Designing a minibinder against a Lachnospiraceae leucine-rich repeat protein

The target is a leucine-rich repeat domain-containing protein from Lachnospiraceae, possibly a single domain of it.

Target sequence: MSDQLNEIGDRAFFGCGSLDLLIIPDSVTKIGQDAFTGTNKQFIIQCSFGSYAEEYARKNKIKYQLV

Starting minibinder: QRPLNLKLDGPDISPDGNRLRTLVTLLRDDGSPREIVEVIIERVGKTFVVNVAVESDPSKSRRFELTGFSGTPIDKVFALNLTRIINAVAELLQ

Computed backbone of the complex, before any changes:
Amino acid sequence: MSDQLNEIGDRAFFGCGSLDLLIIPDSVTKIGQDAFTGTNKQFIIQCSFGSYAEEYARKNKIKYQLV
Amino acid sequence: QRPLNLKLDGPDISPDGNRLRTLVTLLRDDGSPREIVEVIIERVGKTFVVNVAVESDPSKSRRFELTGFSGTPIDKVFALNLTRIINAVAELLQ
Repeated sequence: MSDQLNEIGDRAFFGCGSLDLLIIPDSVTKIGQDAFTGTNKQFIIQCSFGSYAEEYARKNKIKYQLV
Repeated sequence: QRPLNLKLDGPDISPDGNRLRTLVTLLRDDGSPREIVEVIIERVGKTFVVNVAVESDPSKSRRFELTGFSGTPIDKVFALNLTRIINAVAELLQ
């Protein structure tokens, strides 16, 4: 994902029931409310160790993989 | 040059699943919107056509096709191609 993306807004992937994987780059430092609500049950965030996305996934109990 | 401050908003998907519209907003340092870029993805036969245009100046636009996604739901097509879409937005804003 481009290093130009800084924020994933509210409901950015809301109800995306076919979405099972998203790579979230280190440039993202803000993720809005309900951004991933309604995604696929197998949904996994791929992110870097120590990234905002890793912390977000851990706090919100979303499966993630370090890449 | 400094990175752009881009925010991805949530998409509107048509009831038939063949059209997706979303906005990518260029933010000022204080978080207010500076520019809005509209992204439209449409299923056309077995391909998807992406149109990206700056709302304040629609002559700043780009169109490209996404092949190899026949049978793929539009929400997944959008997510799988997000890097290419954001790069296209960034190019229009520079």

Every structure and every effect on binding here is a computer prediction, and none has been measured.

Is the candidate with F78Y, L82K, A90T and Q94N worse at binding than the starting design, our first baseline? Yes, it is predicted to be worse. On the binder's helix, Tyr78 keeps phenylalanine's contact with target Phe13 and adds a hydrogen bond to the target's Ala12 backbone, while Lys82 bonds to its Ile23 backbone. However, the binder's first strand loses side-chain contact with target Leu5 and Ala12, which may outweigh the new bonds.

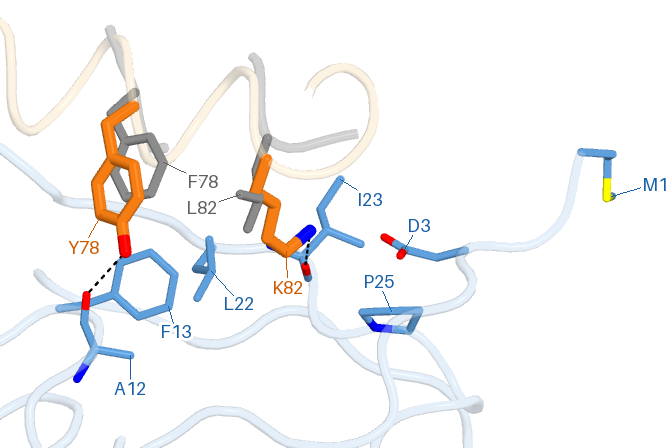
L82K and F78Y near target Ala12, Phe13, Leu22 and Ile23, with old side chains gray, new ones orange and target residues blue. Only one of the repeated predictions is pictured each time, with dashes for its possible hydrogen bonds; only those that persist from model to model count as bonds in the text.

Do P3A, L8A, T83I and N87L make a weaker binder? Yes, a far weaker one by prediction, with no reliable placement on the target. In the baseline, binder Leu8 pairs its backbone with target Glu7 and Gly9 and rests its side chain against Ala12 and Phe13. Alanine removes most of that hydrophobic side chain, making it a plausible culprit among the four.

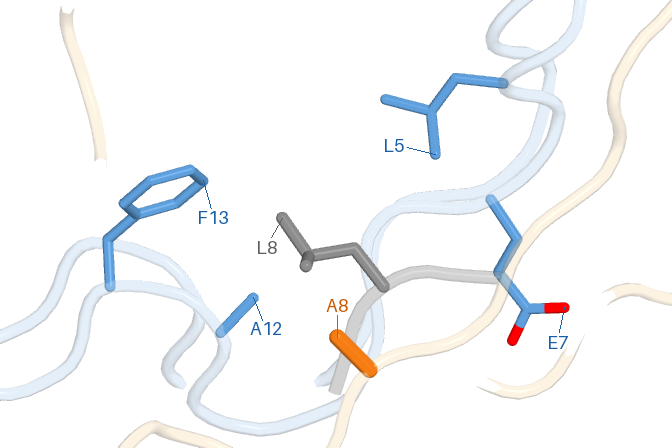
L8A laid onto the baseline's pose, near target Leu5, Glu7, Ala12 and Phe13.

Does the candidate with L6Y and I86R bind less or more avidly? Much less avidly, in the model. Tyr6 preserves the binder's strand pairing, but Arg86 on the helix gives up isoleucine's contact with target Leu5, and binder Leu8 slips off target Ala12 and Phe13. A bulkier ring and a new charge probably disturb this hydrophobic cluster.

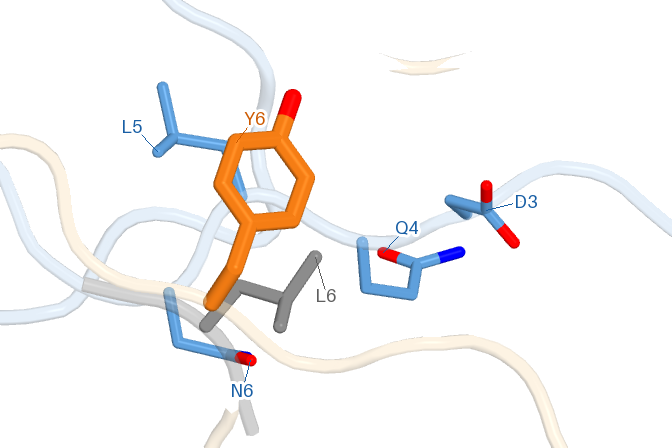
L6Y beside target Asp3, Gln4, Leu5 and Asn6.

Does the candidate with L6Q and A79V retain less affinity? Yes, it is expected to retain much less. Binder Gln6 touches the same residues as leucine, and Val79 adds target Phe13 to its Leu19 contact, but binder Ile86 loses target Leu5. The contacts explain little of so large a drop, though a polar amide may suit Leu5 poorly.

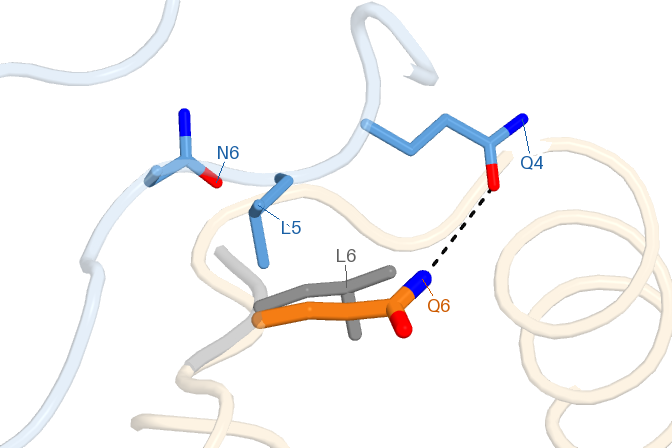
L6Q beside target Gln4, Leu5 and Asn6.

Do L4I and T83S compromise binding? No, predicted binding roughly matches the baseline, which stays in place. Ile4, in the binder's opening loop, trades a backbone hydrogen bond to target Gln4 for side-chain contact, and Ser83 lets go of target Met1. These peripheral contacts appear to allow some variation.

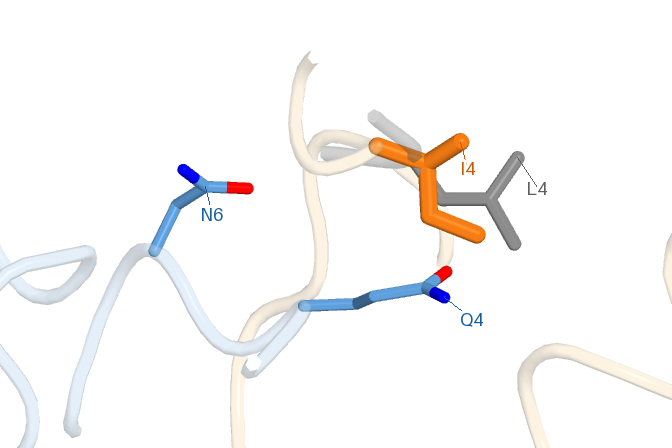
L4I near target Gln4 and Asn6.

Is the candidate with K7I, F78I and L82V worse at binding? Yes, the prediction is far worse. Binder Ile7 keeps target Glu7 but loses Gly9, and Ile78 no longer reaches target Phe13. Although binder Val82 and Ala79 now touch that ring, they may be poor substitutes for an aromatic partner. The binder's backbone also loses hydrogen bonds to target Gln4 and Asn6.

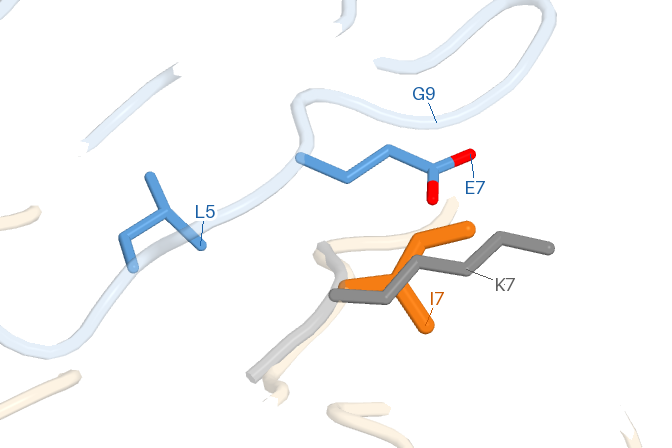
K7I near target Leu5, Glu7 and Gly9.

Do L6K, L27V, K76R and A90G weaken the binder? Yes, it is modelled as weaker. Binder Lys6 forms a salt bridge with target Asp3, and Arg76 keeps the one to Asp20. Yet positions 6 and 90 both stop nestling against target Gln4, and binder Leu4 loses its hydrogen bond there. Glycine may also loosen the helix, while Val27 sits clear of the target.

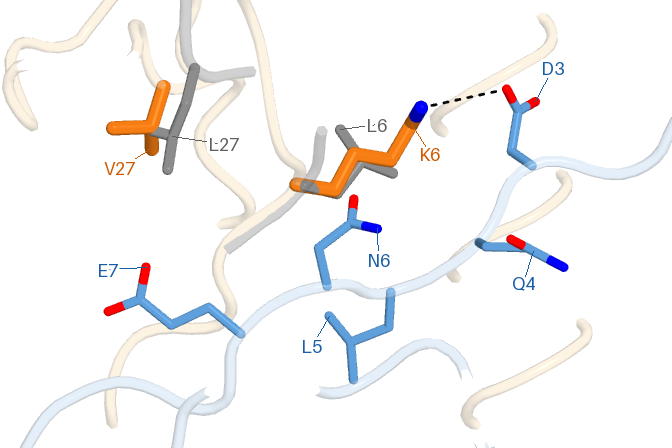
L6K and L27V near target Asp3 through Glu7.

Does the candidate with L6T, K7N, P11E and L82Y bind less or more avidly? The model says far less avidly, and cannot settle on a bound arrangement. Binder Leu6 and Lys7 previously lay along target Gln4, Leu5, Glu7 and Gly9. Shorter polar replacements could undermine that pairing, especially as asparagine is a poor strand former, but the cause is not isolated.

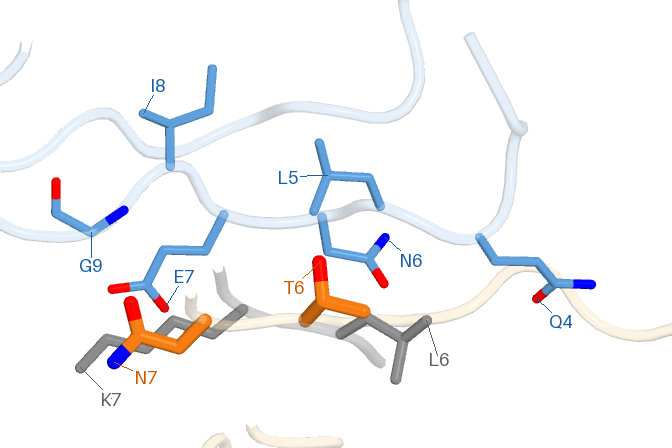
L6T and K7N laid onto the baseline's pose, along target Gln4 through Gly9.

Does the candidate with D75E, K76Q and N87D retain less affinity? No, it is predicted to hold more, and it becomes the baseline. On the binder's helix, the longer Glu75 makes fewer hydrogen bonds than aspartate but reaches target Leu19 as well as Cys16 and Ser18. Gln76 exchanges the Asp20 salt bridge for hydrogen bonds to the target's Asp20 and Leu21 backbone, a natural role for an amide. Binder Asp87 only grazes target Met1.

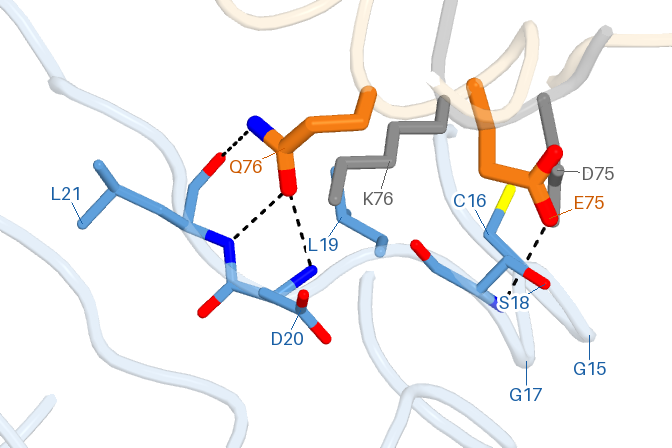
D75E and K76Q beside target Gly15 through Leu21.

Do D9E and Q76K compromise binding? Yes, in the prediction they do. Binder Lys76 restores the salt bridge with target Asp20 at the cost of glutamine's backbone bonds, while position 9 hardly meets target Ala12 either way. This suggests that the amide serves better than the charge, although D9E could contribute.

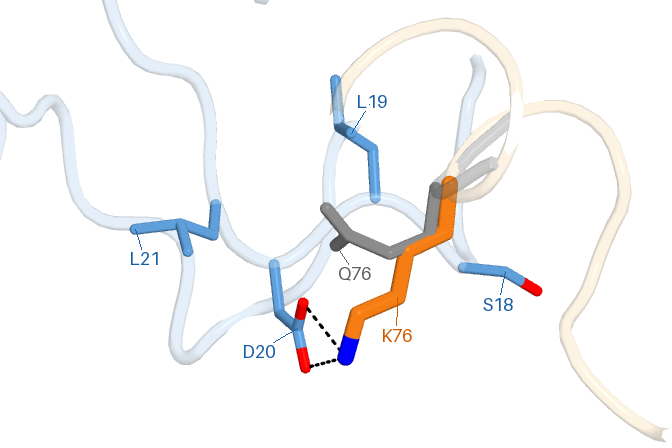
Q76K near target Ser18, Leu19, Asp20 and Leu21.

Is the candidate with N5R, K7M, L8M and F78A worse at binding? Yes, much worse as computed. Both methionines keep their predecessors' contacts along the binder's strand, and Arg5 stays marginal. The clearest change is that binder Ala78 cannot reach target Phe13, again pointing to the value of a ring there.

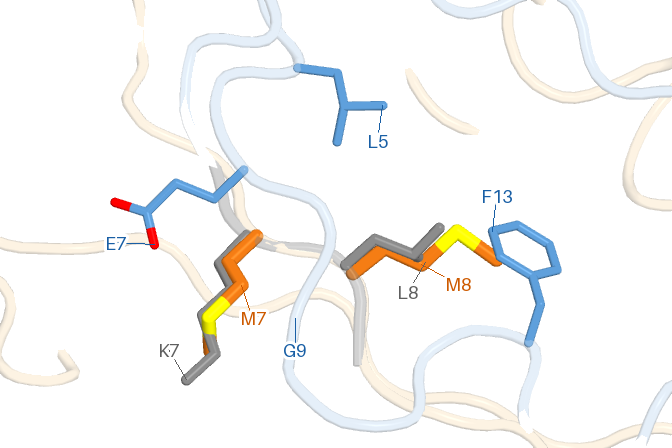
L8M and K7M near target Leu5, Glu7, Gly9 and Phe13.

Do P11M and T83I make a weaker binder? No, a stronger one by prediction, and both are carried forward. In the loop after the binder's first strand, Met11 reaches target Phe13, where proline touched Ala12. Binder Leu8 regains Ala12, and Lys7 forms a salt bridge with target Glu7. Ile83 has little contact, so extra hydrophobic cover for Phe13 is the likelier explanation.

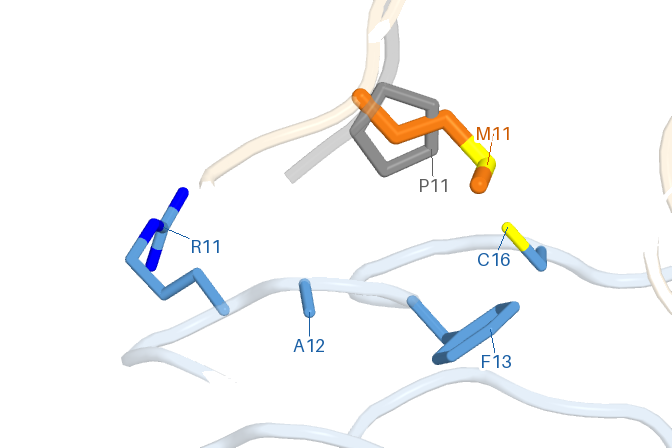
P11M near target Arg11, Ala12, Phe13 and Cys16.

Does the candidate with L8M, L27F, A79E and L82Y bind less or more avidly? Far less avidly, according to the model. Binder Glu79 and Tyr82 gain contacts around target Leu19 and Leu21 through Ile23, while Phe27 makes none. But Met8 loses target Ala12, and binder Glu75 and Gln76 rearrange their hydrogen bonds. Pressing a carboxylate against leucines is probably costly too.

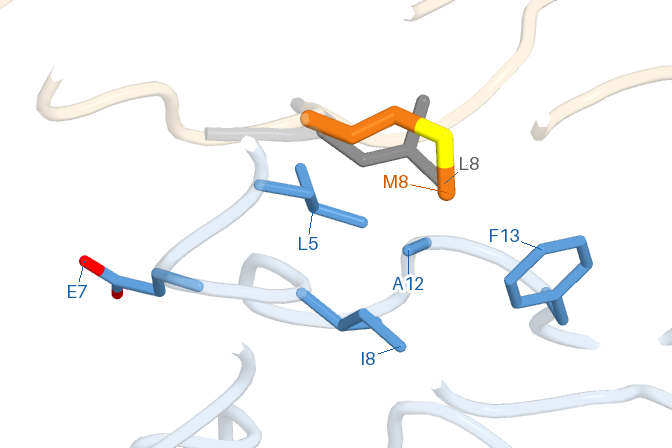
L8M near target Leu5, Glu7, Ala12 and Phe13.

Does the candidate with Q1S, G10A, L26E and T72L retain less affinity? No, its predicted affinity rises, making it the new baseline. Binder Ala10 leans on target Arg11, and neighboring Met11 gains a backbone hydrogen bond with target Ala12 and contact with Cys16, though the Glu7 salt bridge disappears. Replacing flexible glycine may steady this loop. The other three positions stay off the target, but indirect effects are possible.

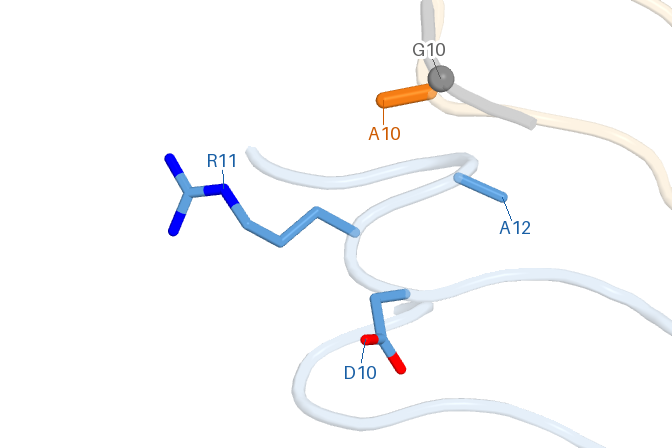
G10A beside target Asp10, Arg11 and Ala12.

Do P3V, L4F, P73D and I86M compromise binding? Yes, they are expected to. Binder Met86 still meets target Leu5, and Asp73 adds a hydrogen bond to target Ser18. However, Val3 and Phe4 largely disengage from target Gln4, and binder Gln76 abandons the target's Asp20 and Leu21 backbone for Ser18. Either loss could account for the decline.

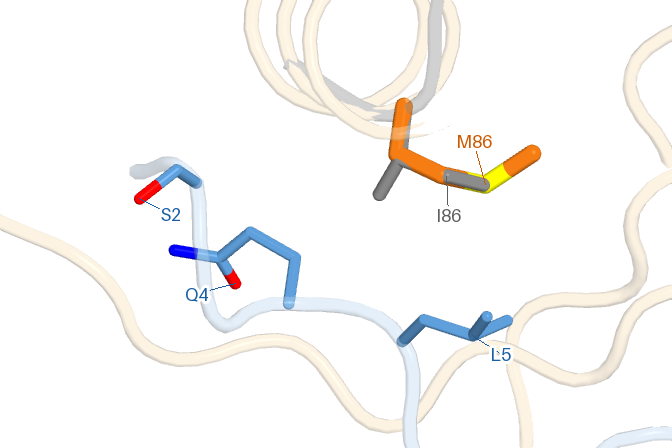
I86M near target Ser2, Gln4 and Leu5.

Is the candidate with L4P, L8I, L27I and A90L worse at binding? Yes, it is predicted to be far worse. Binder Pro4, which has no backbone NH, loses the hydrogen bond to target Gln4. Ile8 keeps the strand pairing but leaves target Ala12 and Phe13 for Leu5, which binder Ile86 no longer touches. Leu90 keeps alanine's contact and Ile27 has none, so isoleucine's different branching at position 8 is a likely contributor.

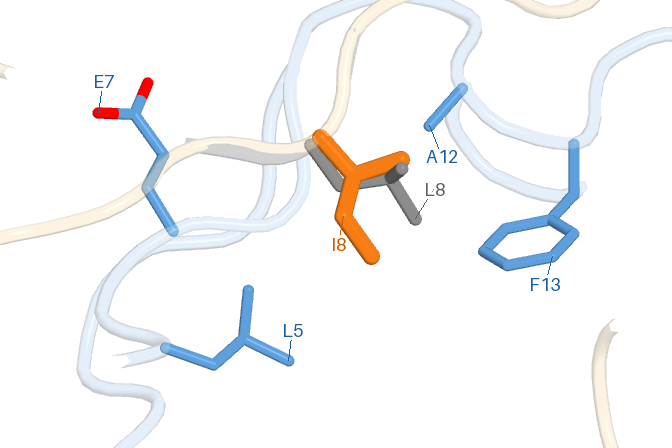
L8I near target Leu5, Glu7, Ala12 and Phe13.

The best design carries Q1S, G10A, P11M, L26E, T72L, D75E, K76Q, T83I and N87D. It is predicted to bind far better than the start, with a confidently modelled interface.

Final sequence: SRPLNLKLDAMDISPDGNRLRTLVTELRDDGSPREIVEVIIERVGKTFVVNVAVESDPSKSRRFELTGFSGLPIEQVFALNLIRIIDAVAELLQ

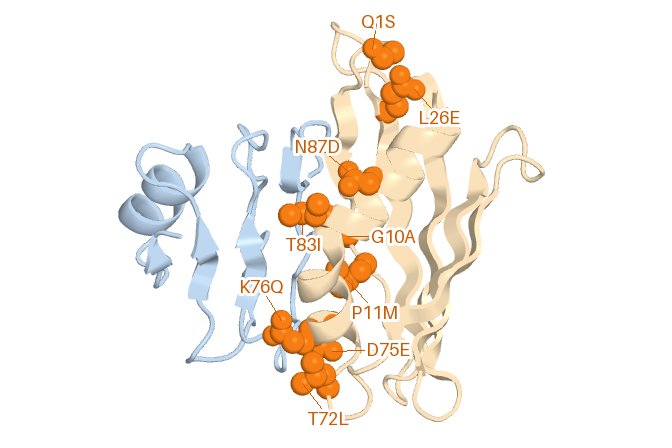
The final complex, with the target pale blue, the binder pale orange and side chains that differ from the start as orange spheres.

The predictions favor a binder strand that pairs with the target's backbone from Gln4 to Gly9, supported by hydrophobic side chains: binder Leu6, Leu82 and Ile86 against target Leu5, and binder Leu8, Met11 and Phe78 around target Phe13. They also favor alanine at binder position 10 beside target Arg11, glutamate at 75 along the target's Cys16 to Leu19 loop, and glutamine at 76 for the Asp20 and Leu21 backbone.

Every candidate that replaces binder Leu6, Leu8, Phe78 or Leu82 fares worse, though always alongside other mutations. The predictions therefore argue for keeping these residues, avoiding new charges at binder positions 79, 82 and 86, and not trading hydrophobic fit or backbone hydrogen bonds for a salt bridge.